# Changing a minibinder against GrpE

The target is protein GrpE from Nitrososphaerota.

Target sequence: MDFLKIYDDFIRARVVFSENKINTEGLDSILKNMDSLLKKYDVAPIDALGEIFDPNLHEAISVVIDPDLDDNTIIKEIRKGYISQKRVIRPTLVEISKKG

Starting binder sequence: SEAERKLIKDIIELLKIIAGDLGNMVKELPGNKTVLRLIKKVKAFAERVLERAKKNGDKEAQKKLREIIKTLEELIPEQES

Computed backbone of the complex, before any changes:
């Protein structure tokens, strides 16, 4: 999955440019074309933020105690996962909450 | 392998676009470390795609990929000051 690693690299670069108020239009163009290729091959991101942890879609790599949230609430996406139709190509890596 | 040949063709068209956009970013942001790192990573990816095109015997894809790799190499400054 070398393509997804490069896609992740461009996403990170866009964040750096945005945080430094550098024009992101070139990166947006690249990401849009990369998104089009992924869509052409039926590869979609697994959006996890704010969802309840699902072991079929997500992989929890850290836990934070938060009594105000329901158990297993996804509070952070560490690395975006991808799914093709019903096949998970890689899970989204997440940080989840526990009441304690 | 017909599906892989089609995928390689689509990747080549994407790489052409990426190389053009990276070239523009180098001109707008000379010496930017983030841009240079992206160029090197895209070049390494293109080299891996070239190896796949070689295994498929796809000489047209190989020619296009070598051109893209050369374009990317020209964007990377030499280590001489």

All structures, and all judgments of whether a change helps binding, are computed rather than measured.

## Asp21 to Lys, Phe45 to Tyr

With these changes, predicted binding goes up. In binder helix 1, Lys21 gives up aspartate's hydrogen bond to target Ser29 but lies against Ser29 and Ile30. In helix 2, Tyr45 keeps the ring's contacts with target Asp2, Phe3 and Ile6. Either change could be responsible, and both are carried forward.

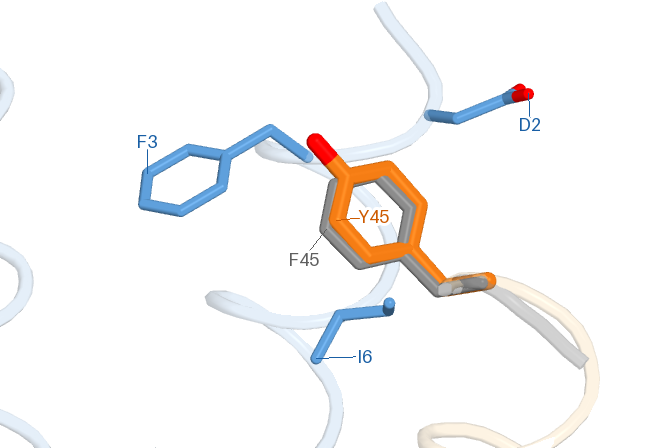
Phe45 to Tyr beside target Asp2, Phe3 and Ile6, with the old side chain gray, the new one orange and target residues blue. In every panel, a dashed line is a polar contact in that particular model; the text follows the consensus of the predictions, so the two can differ.

## Arg37 to Phe, Ala44 to Gly, Lys55 to Ala

Computed against the best design so far, this variant is about level for binding. All three positions lie in binder helix 2, and none previously had a steady target contact. Phe37 now reaches target Asp9, while binder Lys41 loses its salt bridge to that residue, so gain and loss may cancel. The changes are set aside.

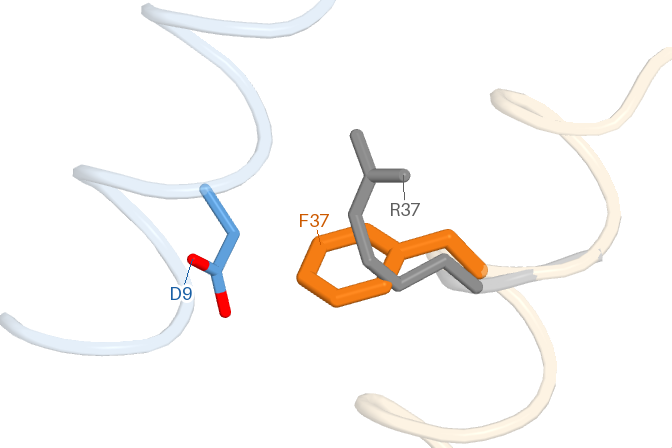
Arg37 to Phe beside target Asp9.

## Leu7 to Phe, Ile18 to Tyr, Lys21 to Asn, Met25 to Thr

When this variant is modeled, the complex is greatly destabilized, and it is discarded. Phe7, in the binder's opening loop, adds a backbone hydrogen bond to target Tyr41. In helix 1, Tyr18 reaches beyond target Ile30 to Phe10 and Met34, Asn21 loses target Ser29, and Thr25 trades target Gly26 and Leu27 for Phe17. Placing tyrosine's hydroxyl among nonpolar side chains may be costly, as may shortening Met25, but the effects cannot be separated.

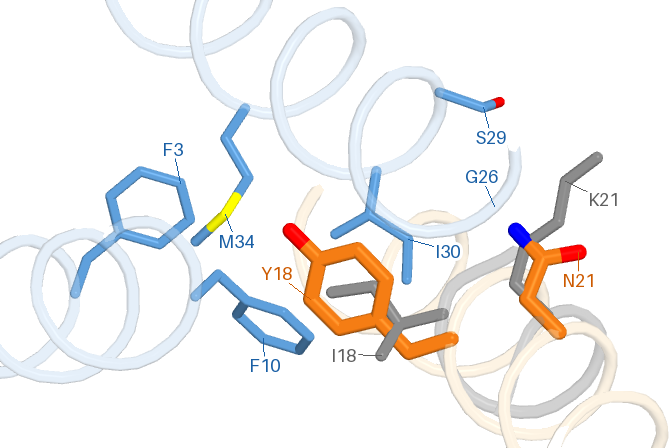
Ile18 to Tyr and Lys21 to Asn near target Phe10, Ser29, Ile30 and Met34.

## Ile17 to Ser, Arg37 to Phe

In this model, the pair leaves the binder no better or worse at binding, and is not kept. Ser17, in helix 1, replaces isoleucine's packing against target Asn33 with a hydrogen bond, plausibly an even exchange beside an amide. Phe37 again meets target Asp9 as binder Lys41 loses it.

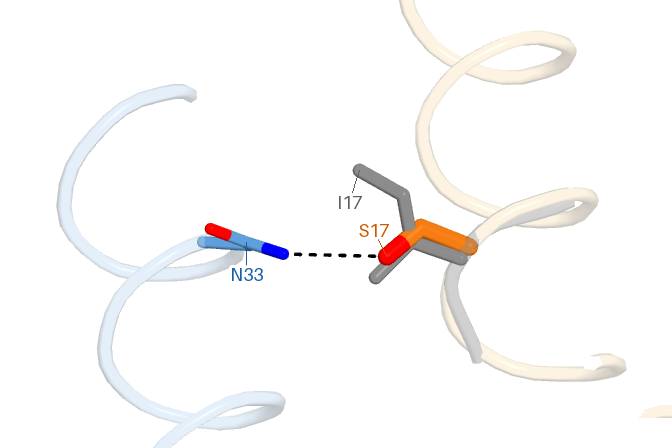
Ile17 to Ser beside target Asn33.

## Leu14 to Ser, Met25 to Arg

According to the prediction, this variant binds worse than the best design so far, which stands. Leu14, in binder helix 1, rests against target Phe3, Asn33 and Met34, whereas serine offers only a hydrogen bond to Asn33. Arg25 keeps target Gly26 but loses Leu27. Both changes remove hydrophobic contact, the likely cost.

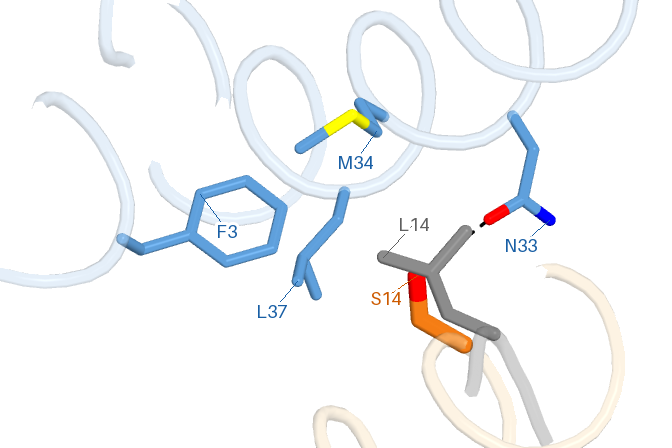
Leu14 to Ser among target Phe3, Asn33, Met34 and Leu37.

## Ile17 to Ser, Ile39 to Leu, Glu67 to Gly

Predicted binding stays put with these changes, and none is retained. Ser17 again hydrogen bonds to target Asn33. Binder positions 39, in helix 2, and 67, in helix 3, have no steady target contact before or after. This second level result suggests that position 17 tolerates a small polar residue.

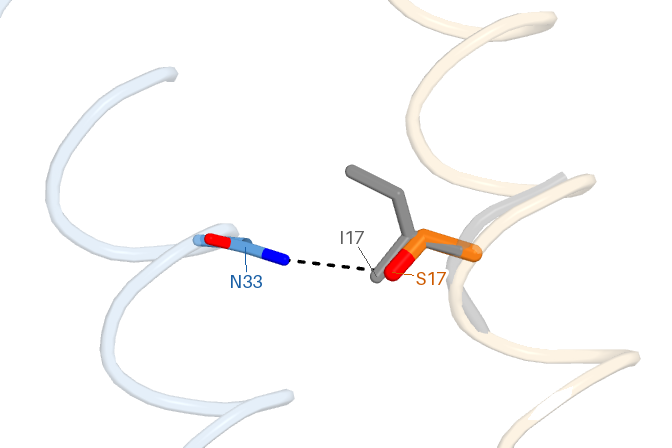
Ile17 to Ser next to target Asn33.

## Asn32 to Tyr, Val35 to Leu

The computed outcome for this pair is essentially flat, so it is dropped. In the loop between binder helices 1 and 2, Tyr32 settles against target Phe17 and Ile22, which asparagine only grazed. Leu35, like valine, hardly reaches Phe17. Binder Leu38 meanwhile loses target Ala13, perhaps offsetting the added packing.

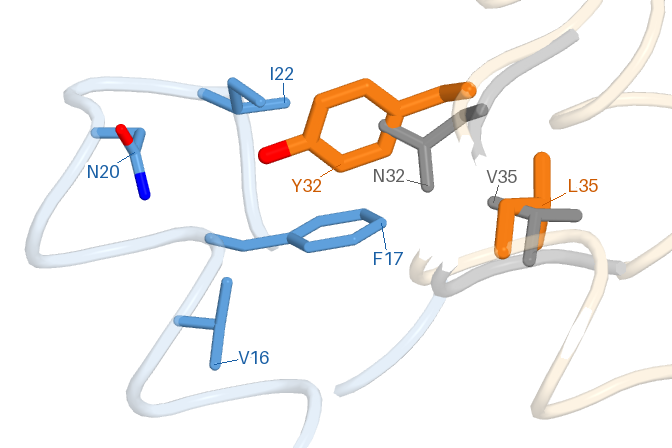
Asn32 to Tyr and Val35 to Leu near target Val16, Phe17 and Ile22.

## Arg37 to Phe, Pro77 to Ala

Modeling these changes stabilizes the complex, and both are carried forward. Phe37 once more lies against target Asp9, displacing the contacts of binder Lys41. Ala77, in helix 3, has no steady target contact, nor did proline. The contacts do not explain the gain. Alanine may suit the helix better, but it is not tested alone.

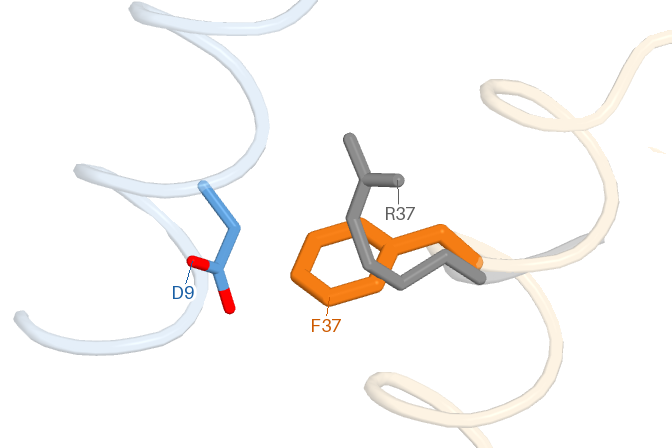
Arg37 to Phe next to target Asp9.

## Ile11 to Glu, Lys21 to Arg

In the model, this variant appears to bind about as well as the best design so far, and does not replace it. Binder position 11, in helix 1, only brushes target Leu37 with either side chain. Arg21 keeps lysine's contacts with target Ser29 and Ile30 and adds a hydrogen bond to Ser29, without evident benefit.

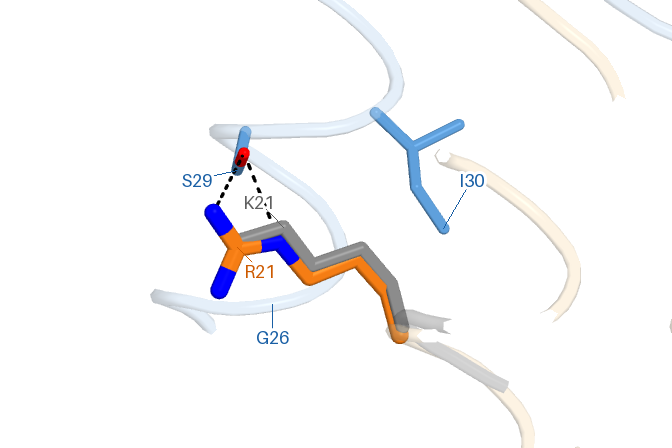
Lys21 to Arg near target Gly26, Ser29 and Ile30.

## Leu29 to Ala, Tyr45 to Ile

The prediction is that this variant binds worse, so it is set aside. Ala29, in the binder's loop after helix 1, loses leucine's contacts with target Phe17 and Ile22. Ile45 loses target Phe3 and Ile6 and scarcely meets Asp2. A short, branched side chain seems unable to span the surface that the ring covers, though either loss could matter.

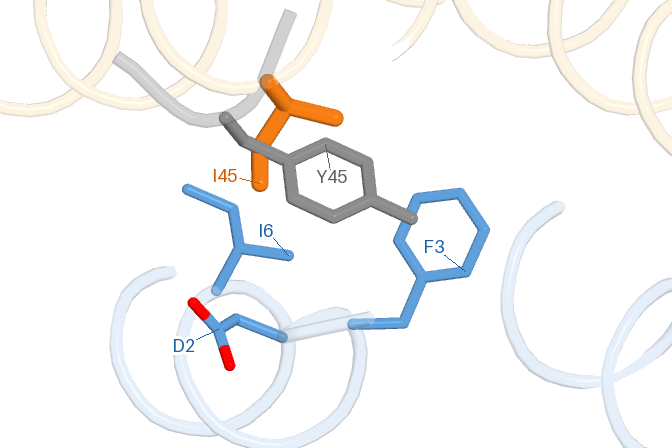
Tyr45 to Ile beside target Asp2, Phe3 and Ile6.

## Leu14 to Lys, Asn32 to Asp, Thr34 to Leu, Tyr45 to Gln

With these changes, predicted binding goes down, and none is kept. Lys14 retains target Leu37 and hydrogen bonds to Ser36, but abandons Phe3, Asn33 and Met34. Gln45 also loses target Phe3. Asp32 remains marginal, while Leu34, in helix 2, adds target Val16 to threonine's contacts with Ala13 and Phe17. Polar residues at binder positions 14 and 45 probably serve the hydrophobic surface around Phe3 poorly.

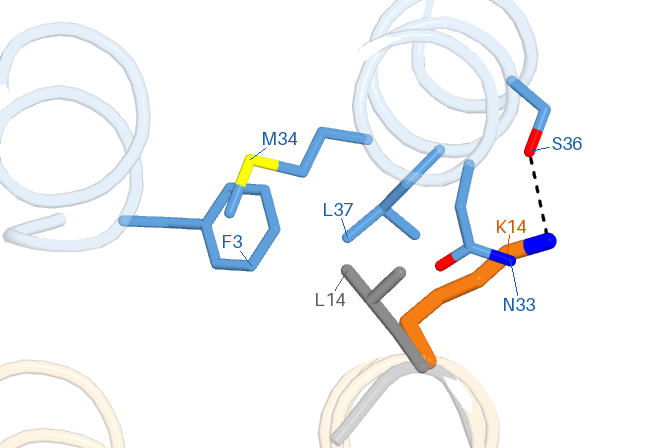
Leu14 to Lys near target Phe3, Asn33, Met34, Ser36 and Leu37.

## Leu29 to Val, Arg48 to Gln

Computed binding is about level with the best design so far, which remains in place. Val29 mostly withdraws from target Phe17 and Ile22, while binder Asn32 and Val35 move against Phe17. Gln48, in helix 2, still touches target Asp2 but cannot form arginine's salt bridge. Neither original interaction seems essential, which points toward position 45 as the larger problem in the Leu29 to Ala, Tyr45 to Ile variant.

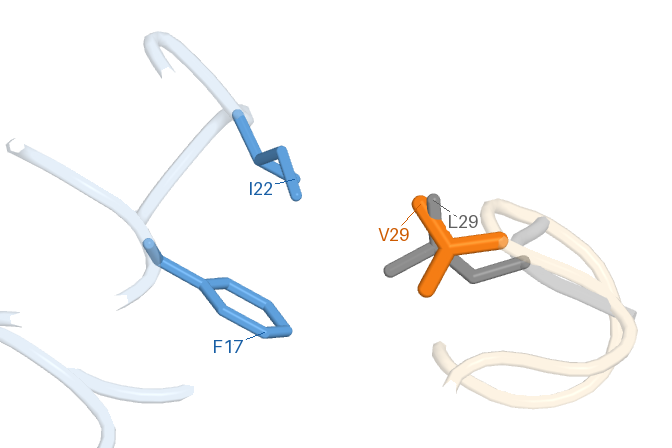
Leu29 to Val beside target Phe17 and Ile22.

## Lys6 to Arg, Phe37 to His

When this pair is modeled, the complex is largely unaffected, and neither change is adopted. Lys6, in the binder's opening loop, sits near the like charge of target Lys40. Arginine keeps the positive charge and just brushes target Tyr41. His37 loosens the contact with target Asp9, suggesting that this packing contributes little.

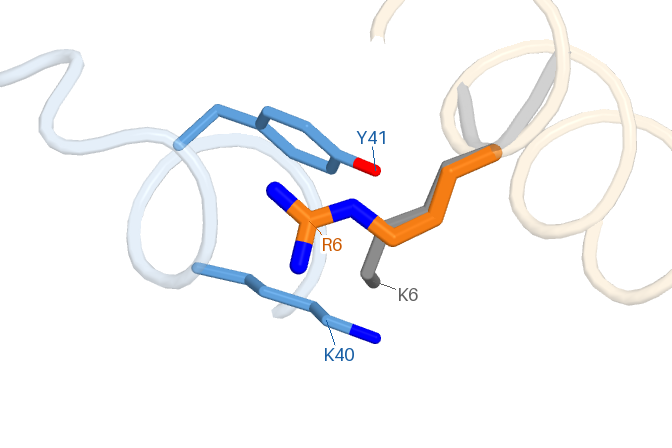
Lys6 to Arg near target Lys40 and Tyr41.

## Asp10 to Met, Leu38 to Gln

In this model, these changes leave the binder worse at binding, so they are discarded. Met10, in helix 1, lies against target Leu37, Lys40 and Tyr41, but forfeits aspartate's salt bridge to Lys40 and hydrogen bond to Tyr41. Gln38, in helix 2, keeps leucine's contacts with target Asp9, Phe10 and Ala13, yet puts an amide on a largely nonpolar patch. Either mismatch could explain the decline.

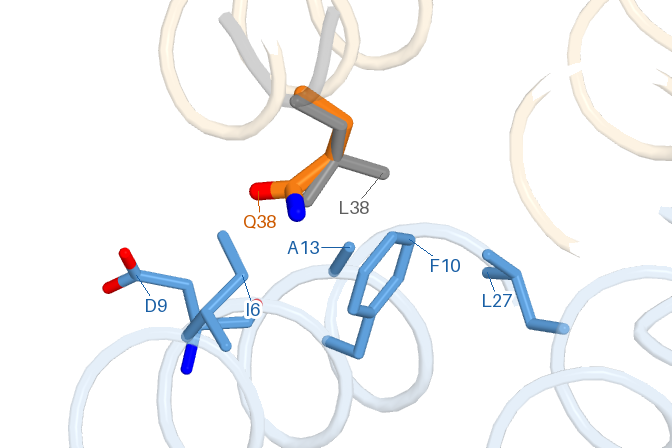
Leu38 to Gln among target Ile6, Asp9, Phe10 and Ala13.

## Lys6 to Met, Arg48 to His

According to the prediction, this variant binds much like the best design so far, and it is not kept. Met6 removes the positive charge near target Lys40 but makes only glancing contact with Tyr41. His48 stays against target Asp2 without a salt bridge, again suggesting that the bridge is dispensable.

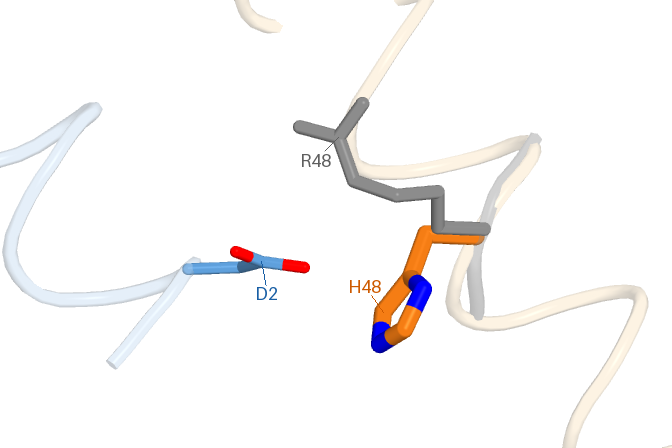
Arg48 to His beside target Asp2.

## Lys21 to Gln, Tyr45 to Phe, Arg48 to Glu

Predicted binding holds steady with these changes, which are set aside. Gln21 keeps target Ile30 but loses Ser29. Phe45 preserves tyrosine's contacts with target Asp2, Phe3 and Ile6, so the ring seems to matter more than the hydroxyl. Glu48 brings a like charge close to target Asp2, and even that appears tolerated.

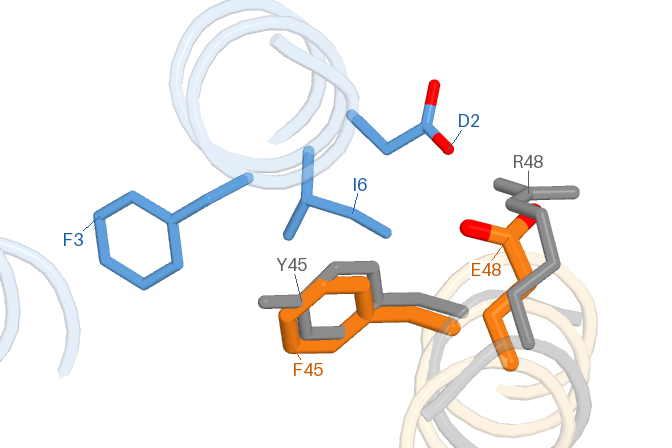
Tyr45 to Phe and Arg48 to Glu beside target Asp2, Phe3 and Ile6.

## Leu7 to His, Ile17 to Phe, Leu29 to Asn

Computed against the best design so far, this variant is positive for binding, and all its changes are carried forward. His7 rests on target Tyr41 as leucine did. Phe17 extends the binder's contact from target Asn33 to Ser29 and Ile30. Asn29 largely releases target Phe17 and Ile22, while binder Val35 moves onto that phenylalanine. The broader coverage from position 17 is a plausible, though unisolated, source of the gain.

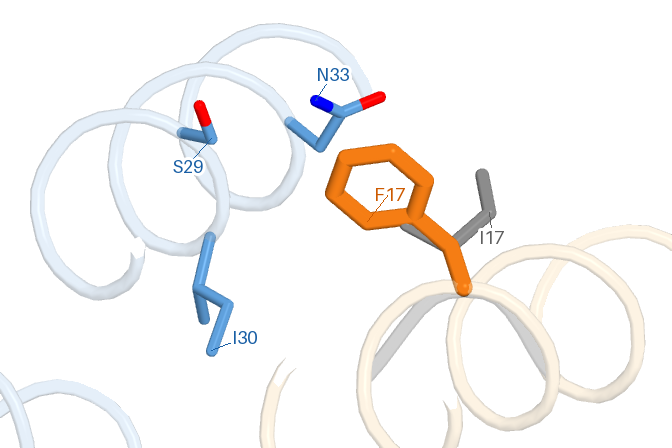
Ile17 to Phe beside target Ser29, Ile30 and Asn33.

## Glu2 to Leu, Lys6 to Trp, Phe17 to Tyr, Lys41 to Arg

When these changes are modeled, the complex is stabilized, and all are kept. In the binder's opening loop, Leu2 meets target Leu4 and Ile89, where glutamate had no steady contact. Trp6 replaces the charge near target Lys40 with a broad ring against Phe3, Leu37, Leu38 and Tyr41. Tyr17 loses target Ile30 but hydrogen bonds to Asn33, and Arg41 restores the salt bridge to target Asp9. Binder His7 also gains a backbone hydrogen bond to target Tyr41. The new hydrophobic packing probably helps, though no single change can be credited.

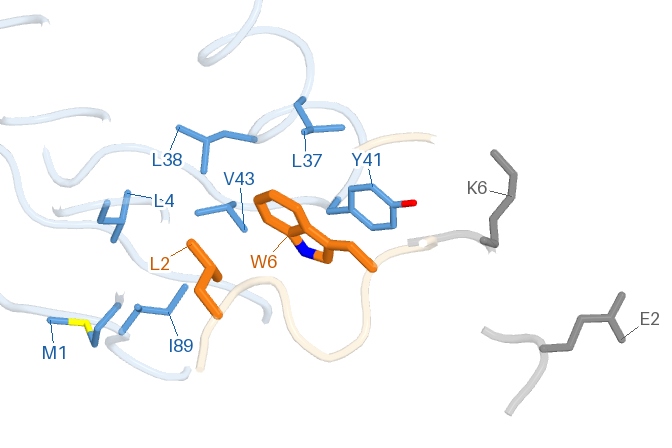
Lys6 to Trp and Glu2 to Leu near target Leu4, Leu37, Leu38, Tyr41 and Ile89, with the old binder laid onto the new pose.

## What this target wants from a binder

That last variant is the best overall, predicted to bind far better than the starting design.

Final binder sequence: SLAERWHIKDIIELLKYIAGKLGNMVKENPGNKTVLFLIKRVKAYAERVLERAKKNGDKEAQKKLREIIKTLEELIAEQES

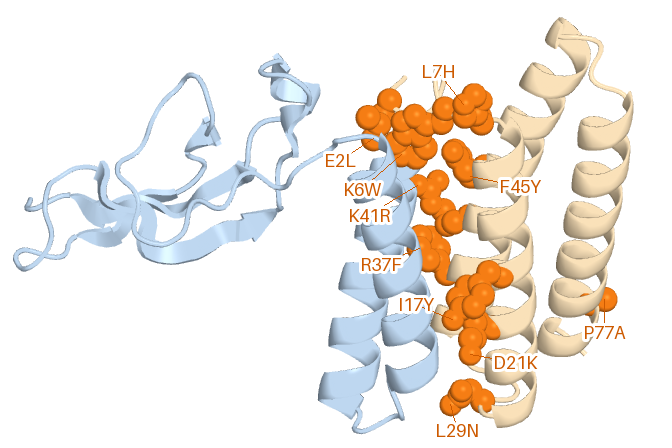
The whole final complex, with the target pale blue, the binder pale orange and side chains that differ from the start as orange spheres.

The predictions favor hydrophobic coverage of the target's helices, although each lesson comes from changes made in combination. At binder position 14, they favor leucine against target Phe3, Met34 and Leu37. At 45, they favor an aromatic ring over target Phe3 and Ile6. Binder Ile18 and Leu38 meet target Phe10, and Met25 meets Leu27. The best design extends this surface with Leu2 and Trp6, and carries a ring at 17 beside target Ser29 and Asn33.

Among polar contacts, the predictions favor keeping binder Asp10, paired with target Lys40 and Tyr41. Binder Arg41 complements target Asp9, though that salt bridge is absent from one improved variant. Positions 29 and 48 tolerate varied side chains, and 21 accepts lysine, arginine or glutamine.

The variants predicted to bind worse suggest avoiding polar residues at binder positions 14, 18, 25 and 38, loss of the ring at 45, and loss of the acid at 10. An extra hydrogen bond does not appear to repay the loss of well-placed hydrophobic packing.